The starting design is an 87-residue helical minibinder set against a putative quinol monooxygenase from Bacteroidota.

Target sequence: MINIIIPFQVKTQSLEKVHSIIGDFLLEIQKNEPGTLLYKSFQQKDDPSKFIHVMTFKDEAAQLYHRQSTHCKKFVDALYPLCEMDPQPTFYHEIIANTTK

Starting design: SEAEEAFRELKRRLEREFGVPLSEGVFERFREIAESRSAEEASRRGGEYAEEVLRRNGSPALRSPENRARALRALRRFFYTYILPIF

The binder's tail reaches into a largely hydrophobic pocket, where its Phe87 lies among the target's strands and helices. Its third helix covers target Phe91, and its fourth brings Arg73 and Arg77 up to target Asp86. All structures and outcomes here are model predictions, and experiments might show something different.

## Trial 1: E2L and P85A

Binder Glu2 sits near the similarly charged target Asp77, while Pro85, in the tail, rests against target Arg67 and Val76. Judged against the start, the double variant's predicted hold is looser. Leu2 touches Asp77, and Ala85 keeps Val76 but loses Arg67. Losing proline's ring may cost both contact and rigidity, though either swap could be responsible.

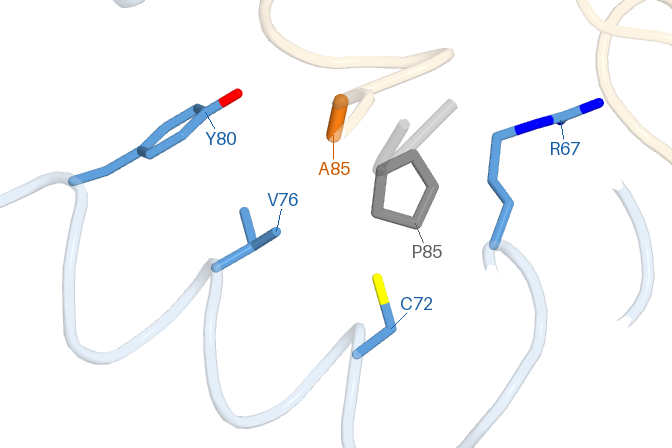
P85A beside target Arg67, Cys72, Val76 and Tyr80, with the old side chain gray, the new one orange and target residues blue. Only one of the repeated predictions is pictured each time, with dashes for its possible hydrogen bonds; only those that persist from model to model count as bonds in the text.

## Trial 2: R73Y

Arg73, on the binder's fourth helix, forms a salt bridge with target Asp86 and hydrogen-bonds to the backbone of target Cys83 and Glu84. R73Y is predicted to leave it binding much less tightly. Tyrosine lies against target Met85 and Asp86 without those bonds, and binder Arg77 loses its own salt bridge and backbone hydrogen bond. A neutral ring seems a poor substitute beside this acidic loop.

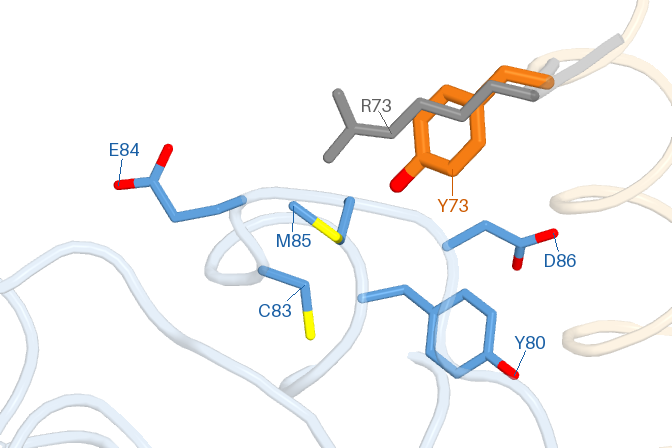
R73Y with target Tyr80 and the loop from Cys83 to Asp86.

## Trial 3: E2Q and F87Y

Binder Glu2 neighbors target Asp77; Phe87 contacts target Ile6, Phe8, His53, Phe75, Val76, Leu79 and Pro87. In the model, this mutant looks like a step backward. Gln2 finds no lasting partner, while Tyr87 keeps the pocket contacts and adds a hydrogen bond to His53. That bond may not repay burying a hydroxyl, but the swaps cannot be separated here.

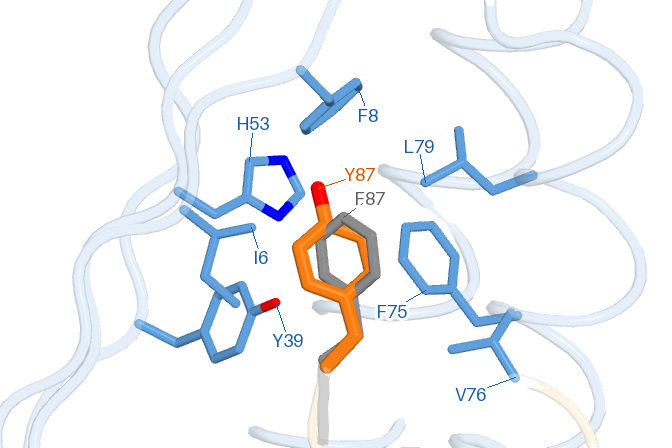
F87Y among target Ile6, Phe8, Tyr39, His53, Phe75, Val76 and Leu79.

## Trial 4: A39L

Ala39, on the binder's third helix, fits against target Gln63 and Phe91, its backbone hydrogen-bonded to target Glu60. Think of A39L as a large downgrade to predicted binding. Leucine keeps the same partners, but in the tail Pro85 loses target Val76 and Ile86 loses Phe91. The extra bulk probably nudges the binder off its seat.

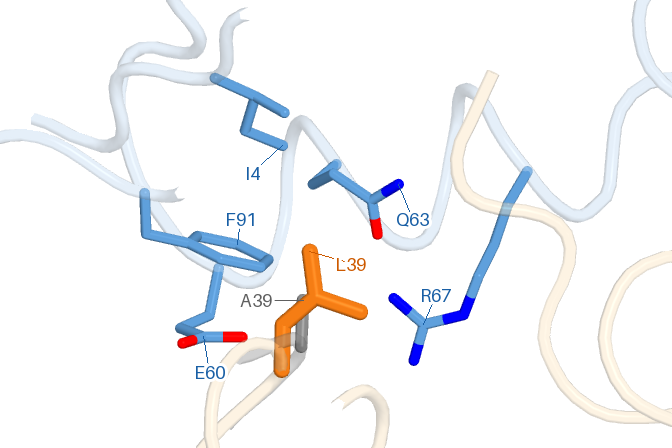
A39L near target Ile4, Glu60, Gln63, Arg67 and Phe91.

## Trial 5: S43V and L84F

Binder Ser43, on the third helix, touches target Phe91, and Leu84, in the tail, lies along target Arg67. Against the starting design, this variant's computed hold is firmer, and it becomes the working design. Both positions keep their partners; elsewhere, binder Glu2 gains a salt bridge to target Lys73 and Ile86 leaves Phe91. Valine plausibly suits an aromatic neighbor better than serine, and phenylalanine could offer arginine a cation–π contact, but neither can claim the gain alone.

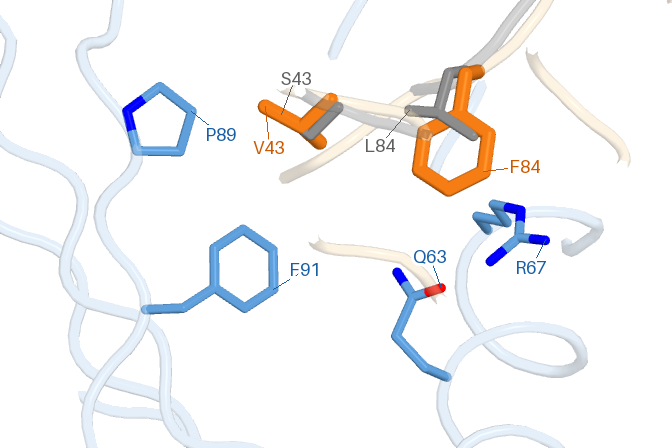
S43V and L84F with target Gln63, Arg67, Pro89 and Phe91.

## Trial 6: E40D and Y82L

Binder Glu40 leans on target Phe91, while Tyr82, on the fourth helix, only grazes target Lys73 and Asp77. The pair is expected to leave binding far weaker. The model cannot place this binder reliably, so there are no contacts to interpret. Aspartate is less favorable in helices, and Tyr82 might support the binder's fold, but both ideas are guesses.

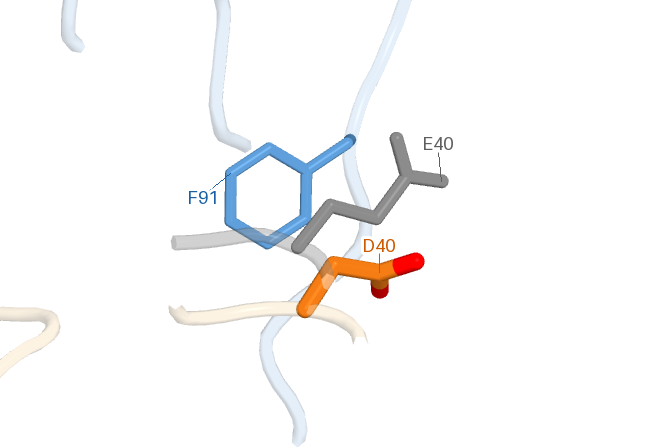
E40D beside target Phe91.

## Trial 7: P85G

Binder Pro85 sits against target Arg67 and Val76. As modelled, the glycine mutant looks like a step backward. Gly85 merely brushes those residues and target Cys72. Removing the ring probably sacrifices packing and loosens the tail that delivers Phe87 to its pocket.

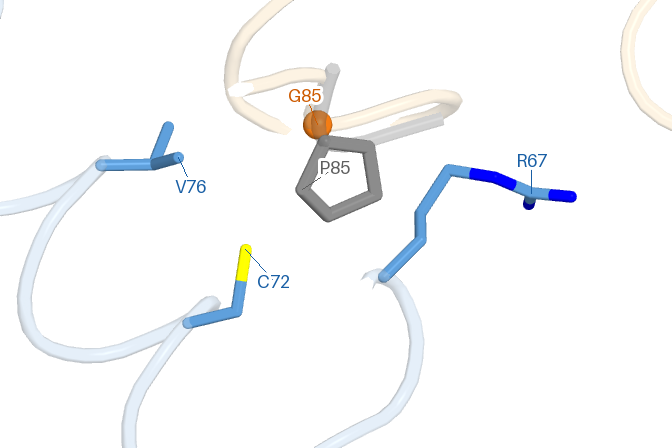
P85G with target Arg67, Cys72 and Val76.

## Trial 8: F84R

The binder's Phe84 rests on target Arg67. Consider F84R a major downgrade in predicted binding. Arg84 still reaches Arg67, but now two positive charges sit together. Repulsion is the likely cost, since the uncharged leucine and phenylalanine are both accommodated here.

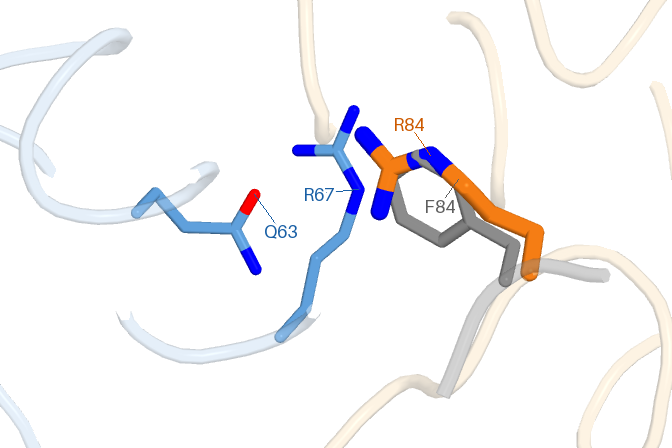
F84R beside target Gln63 and Arg67.

## Trial 9: T81Q

Thr81, on the binder's fourth helix, contacts target Val76. Compared with the working design, the T81Q variant has a firmer predicted hold, and the swap is carried forward. Glutamine keeps Val76, reaches target Tyr80 and hydrogen-bonds to target Asp77. Its longer, polar side chain seems well matched to this mixed surface, and it generally suits a helix better than threonine.

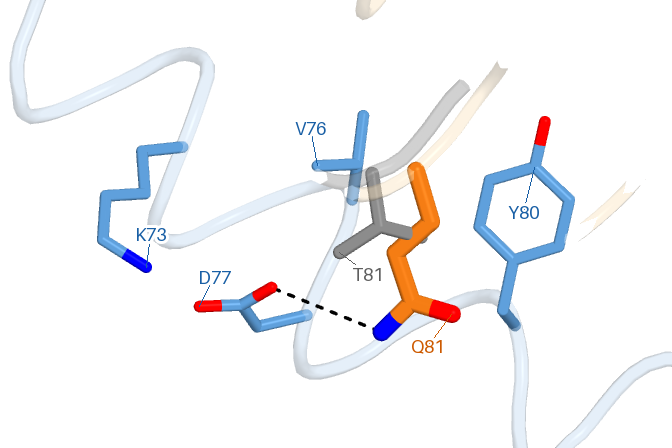
T81Q with target Lys73, Val76, Asp77 and Tyr80.

## Trial 10: V43A and P85R

Binder Val43 touches target Phe91, and Pro85 touches target Arg67 and Val76. Together, the swaps are predicted to leave binding less tight. Ala43 still meets Phe91, while Arg85 keeps Val76 but trades Arg67 for target Lys73, another positive side chain. Repulsion, a floppier tail or thinner cover over Phe91 could each contribute.

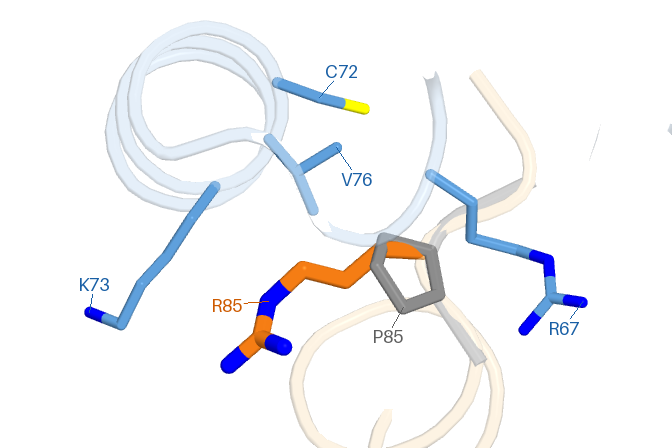
P85R near target Arg67, Cys72, Lys73 and Val76.

## Trial 11: E2N and R73M

Binder Glu2 now pairs with target Lys73, though still near Asp77, and binder Arg73 bonds to target Cys83, Glu84 and Asp86. The computed result for this mutant is a step backward. Asn2 hardly reaches the target, and Met73 touches Asp86 without any of arginine's polar bonds. This fits the R73Y result, although the salt bridge lost at position 2 may also matter.

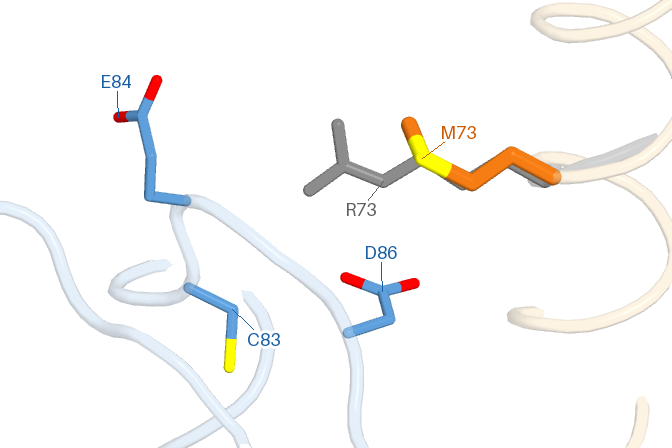
R73M with target Cys83, Glu84 and Asp86.

## Trial 12: A39K

Binder Ala39 lies close against target Gln63 and Phe91, with its backbone bonded to Glu60. Think of A39K as a steep downgrade to expected binding. Lysine adds contact with target Ile4 but forms no salt bridge with Glu60. Binder Pro85 again loses target Val76, and Phe87 loses a backbone hydrogen bond to target Tyr39. With leucine faring similarly, size looks like the common problem.

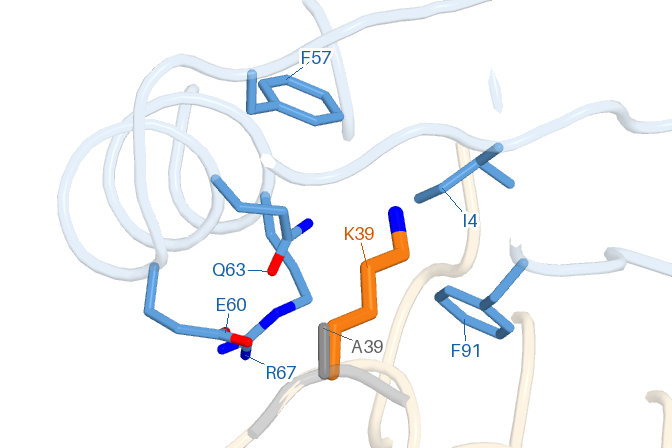
A39K among target Ile4, Phe57, Glu60, Gln63, Arg67 and Phe91.

## Trial 13: Y80F

The binder's Tyr80, on the fourth helix, only skims the target's own Tyr80. Set against the working design, the Y80F variant's modelled hold is firmer, so the swap stays. Phenylalanine makes equally light contact, and binder Phe87 actually loses its backbone bond to target Tyr39. The contacts do not explain the gain; perhaps the ring settles better within the binder without its hydroxyl.

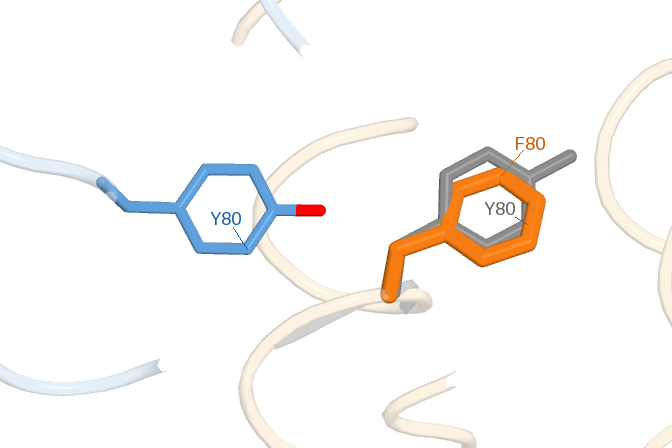
Binder Y80F beside the target's Tyr80.

## Trial 14: F87Y

Binder Phe87 fills the pocket that includes target Ile6, Phe8, His53, Phe75 and Leu79. On its own, F87Y is predicted to leave the binder holding less tightly. Tyrosine hydrogen-bonds to target Tyr80 and regains the backbone bond to target Tyr39, but loses Phe8, His53 and Leu79. Both tyrosine variants find a hydrogen bond and still fall behind, suggesting that this greasy pocket prefers a plain ring.

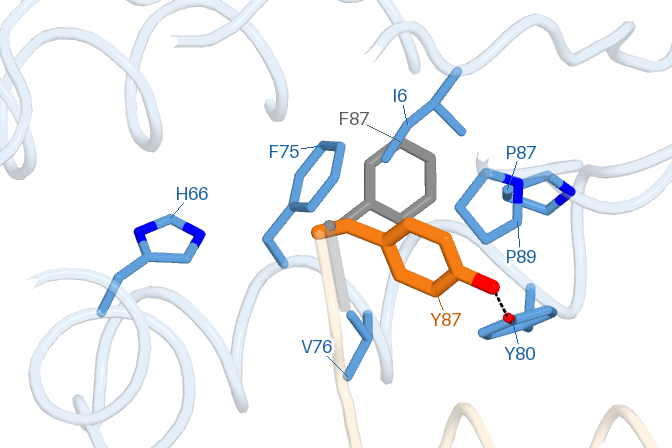
F87Y with target Ile6, His66, Phe75, Val76, Tyr80, Pro87 and Pro89.

## Trial 15: E40L

Glu40, on the binder's third helix, lies against target Phe91. In the prediction, the leucine mutant looks like a wash, and the working design keeps glutamate. Leu40 touches the same ring, and small contact gains at binder Gln81 and Phe87 bring no clear benefit. The contact probably relies on side-chain carbons, which either residue supplies, more than on charge.

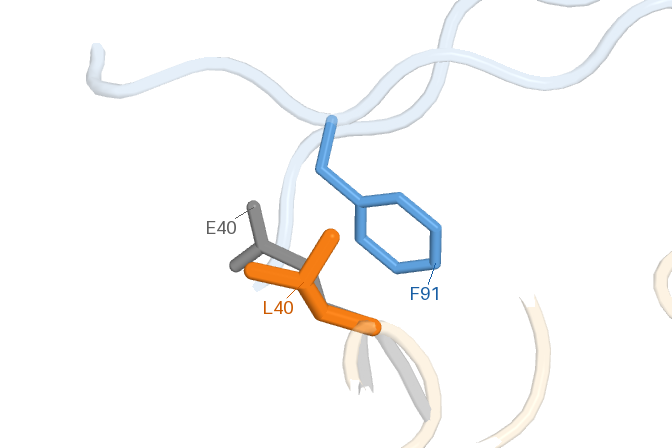
E40L beside target Phe91.

## Trial 16: A39M and R76L

Binder Ala39 meets target Glu60, Gln63 and Phe91, while Arg76, on the fourth helix, lightly brushes target Pro87 and Gln88. Count the pair as a downgrade to predicted binding. Met39 reaches target Ile4, but binder Ile86 loses that residue and Pro85 once more loses target Val76. Leu76 makes no consistent contact. The disturbed tail echoes the other large residues at position 39, though R76L may share the blame.

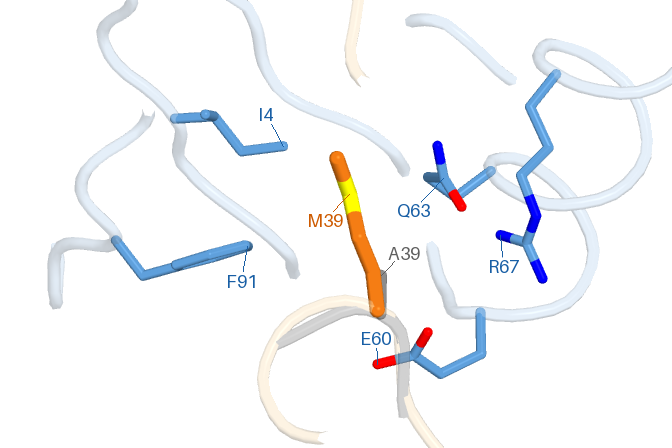
A39M near target Ile4, Glu60, Gln63, Arg67 and Phe91.

## Trial 17: R76P

Binder Arg76 sits at the fringe of the interface, just reaching target Pro87 and Gln88. Judged against the working design, the R76P variant's predicted hold is looser. Pro76, like leucine before it, has no stable target partner. That light contact may count for something, and proline may also strain the helix carrying binder Arg73 and Arg77.

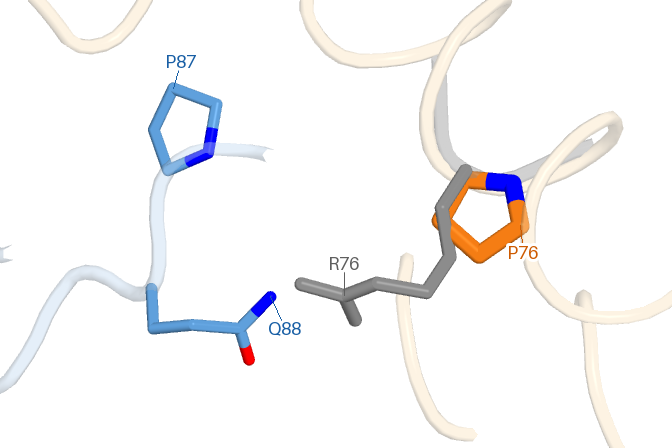
R76P with target Pro87 and Gln88.

## Trial 18: R37Y

Arg37, in the loop before the binder's third helix, makes only glancing contact with target Glu60. R37Y is expected to leave it binding about as tightly, and is not adopted. Tyrosine keeps no regular contact with the target, suggesting that this position contributes little.

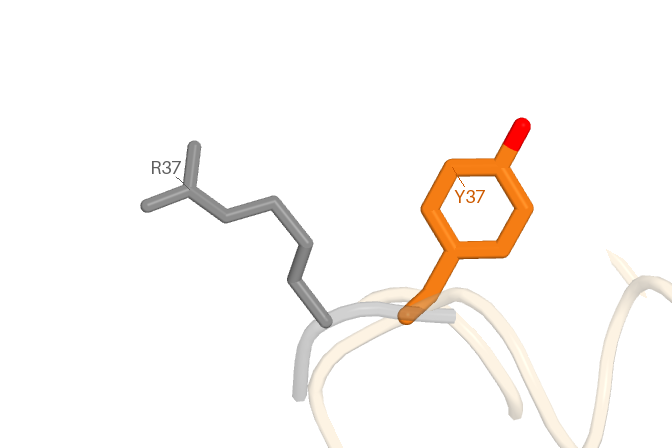
R37Y, with no target residue close enough to be drawn.

## What this target wants

The best design carries S43V, L84F, T81Q and Y80F. Its predicted binding is far better than the start's, and its interface is modelled with confidence.

Final design: SEAEEAFRELKRRLEREFGVPLSEGVFERFREIAESRSAEEAVRRGGEYAEEVLRRNGSPALRSPENRARALRALRRFFFQYIFPIF

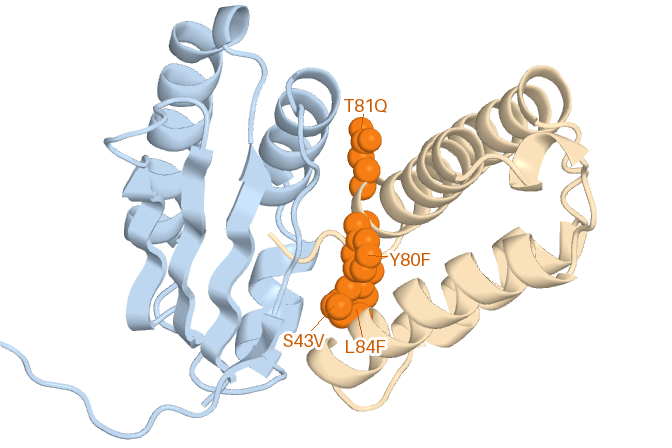
The whole final complex, with the target pale blue, the binder pale orange and the side chains that differ from the start as orange spheres.

The predictions favor a well-seated hydrophobic tail on the binder: phenylalanine at 87 for the pocket, proline at 85 against target Arg67 and Val76, and an uncharged residue at 84 beside Arg67. They also favor arginine at binder position 73, which joins Arg77 in pairing with target Asp86.

Over target Phe91, the preference is for a small alanine at binder position 39, while 40 accepts glutamate or leucine. Val43 and Phe84 are supported only as a pair. On the binder's fourth helix, glutamine at 81 and phenylalanine at 80 each improve predicted binding, although the final model retains only Gln81's contact with target Tyr80, leaving its bond to Asp77 in doubt.

The changes to avoid, by these predictions, are bulk at binder position 39, positive charge at 84, loss of Arg73 or Pro85, a hydroxyl on the ring at 87, proline at 76, and E40D combined with Y82L.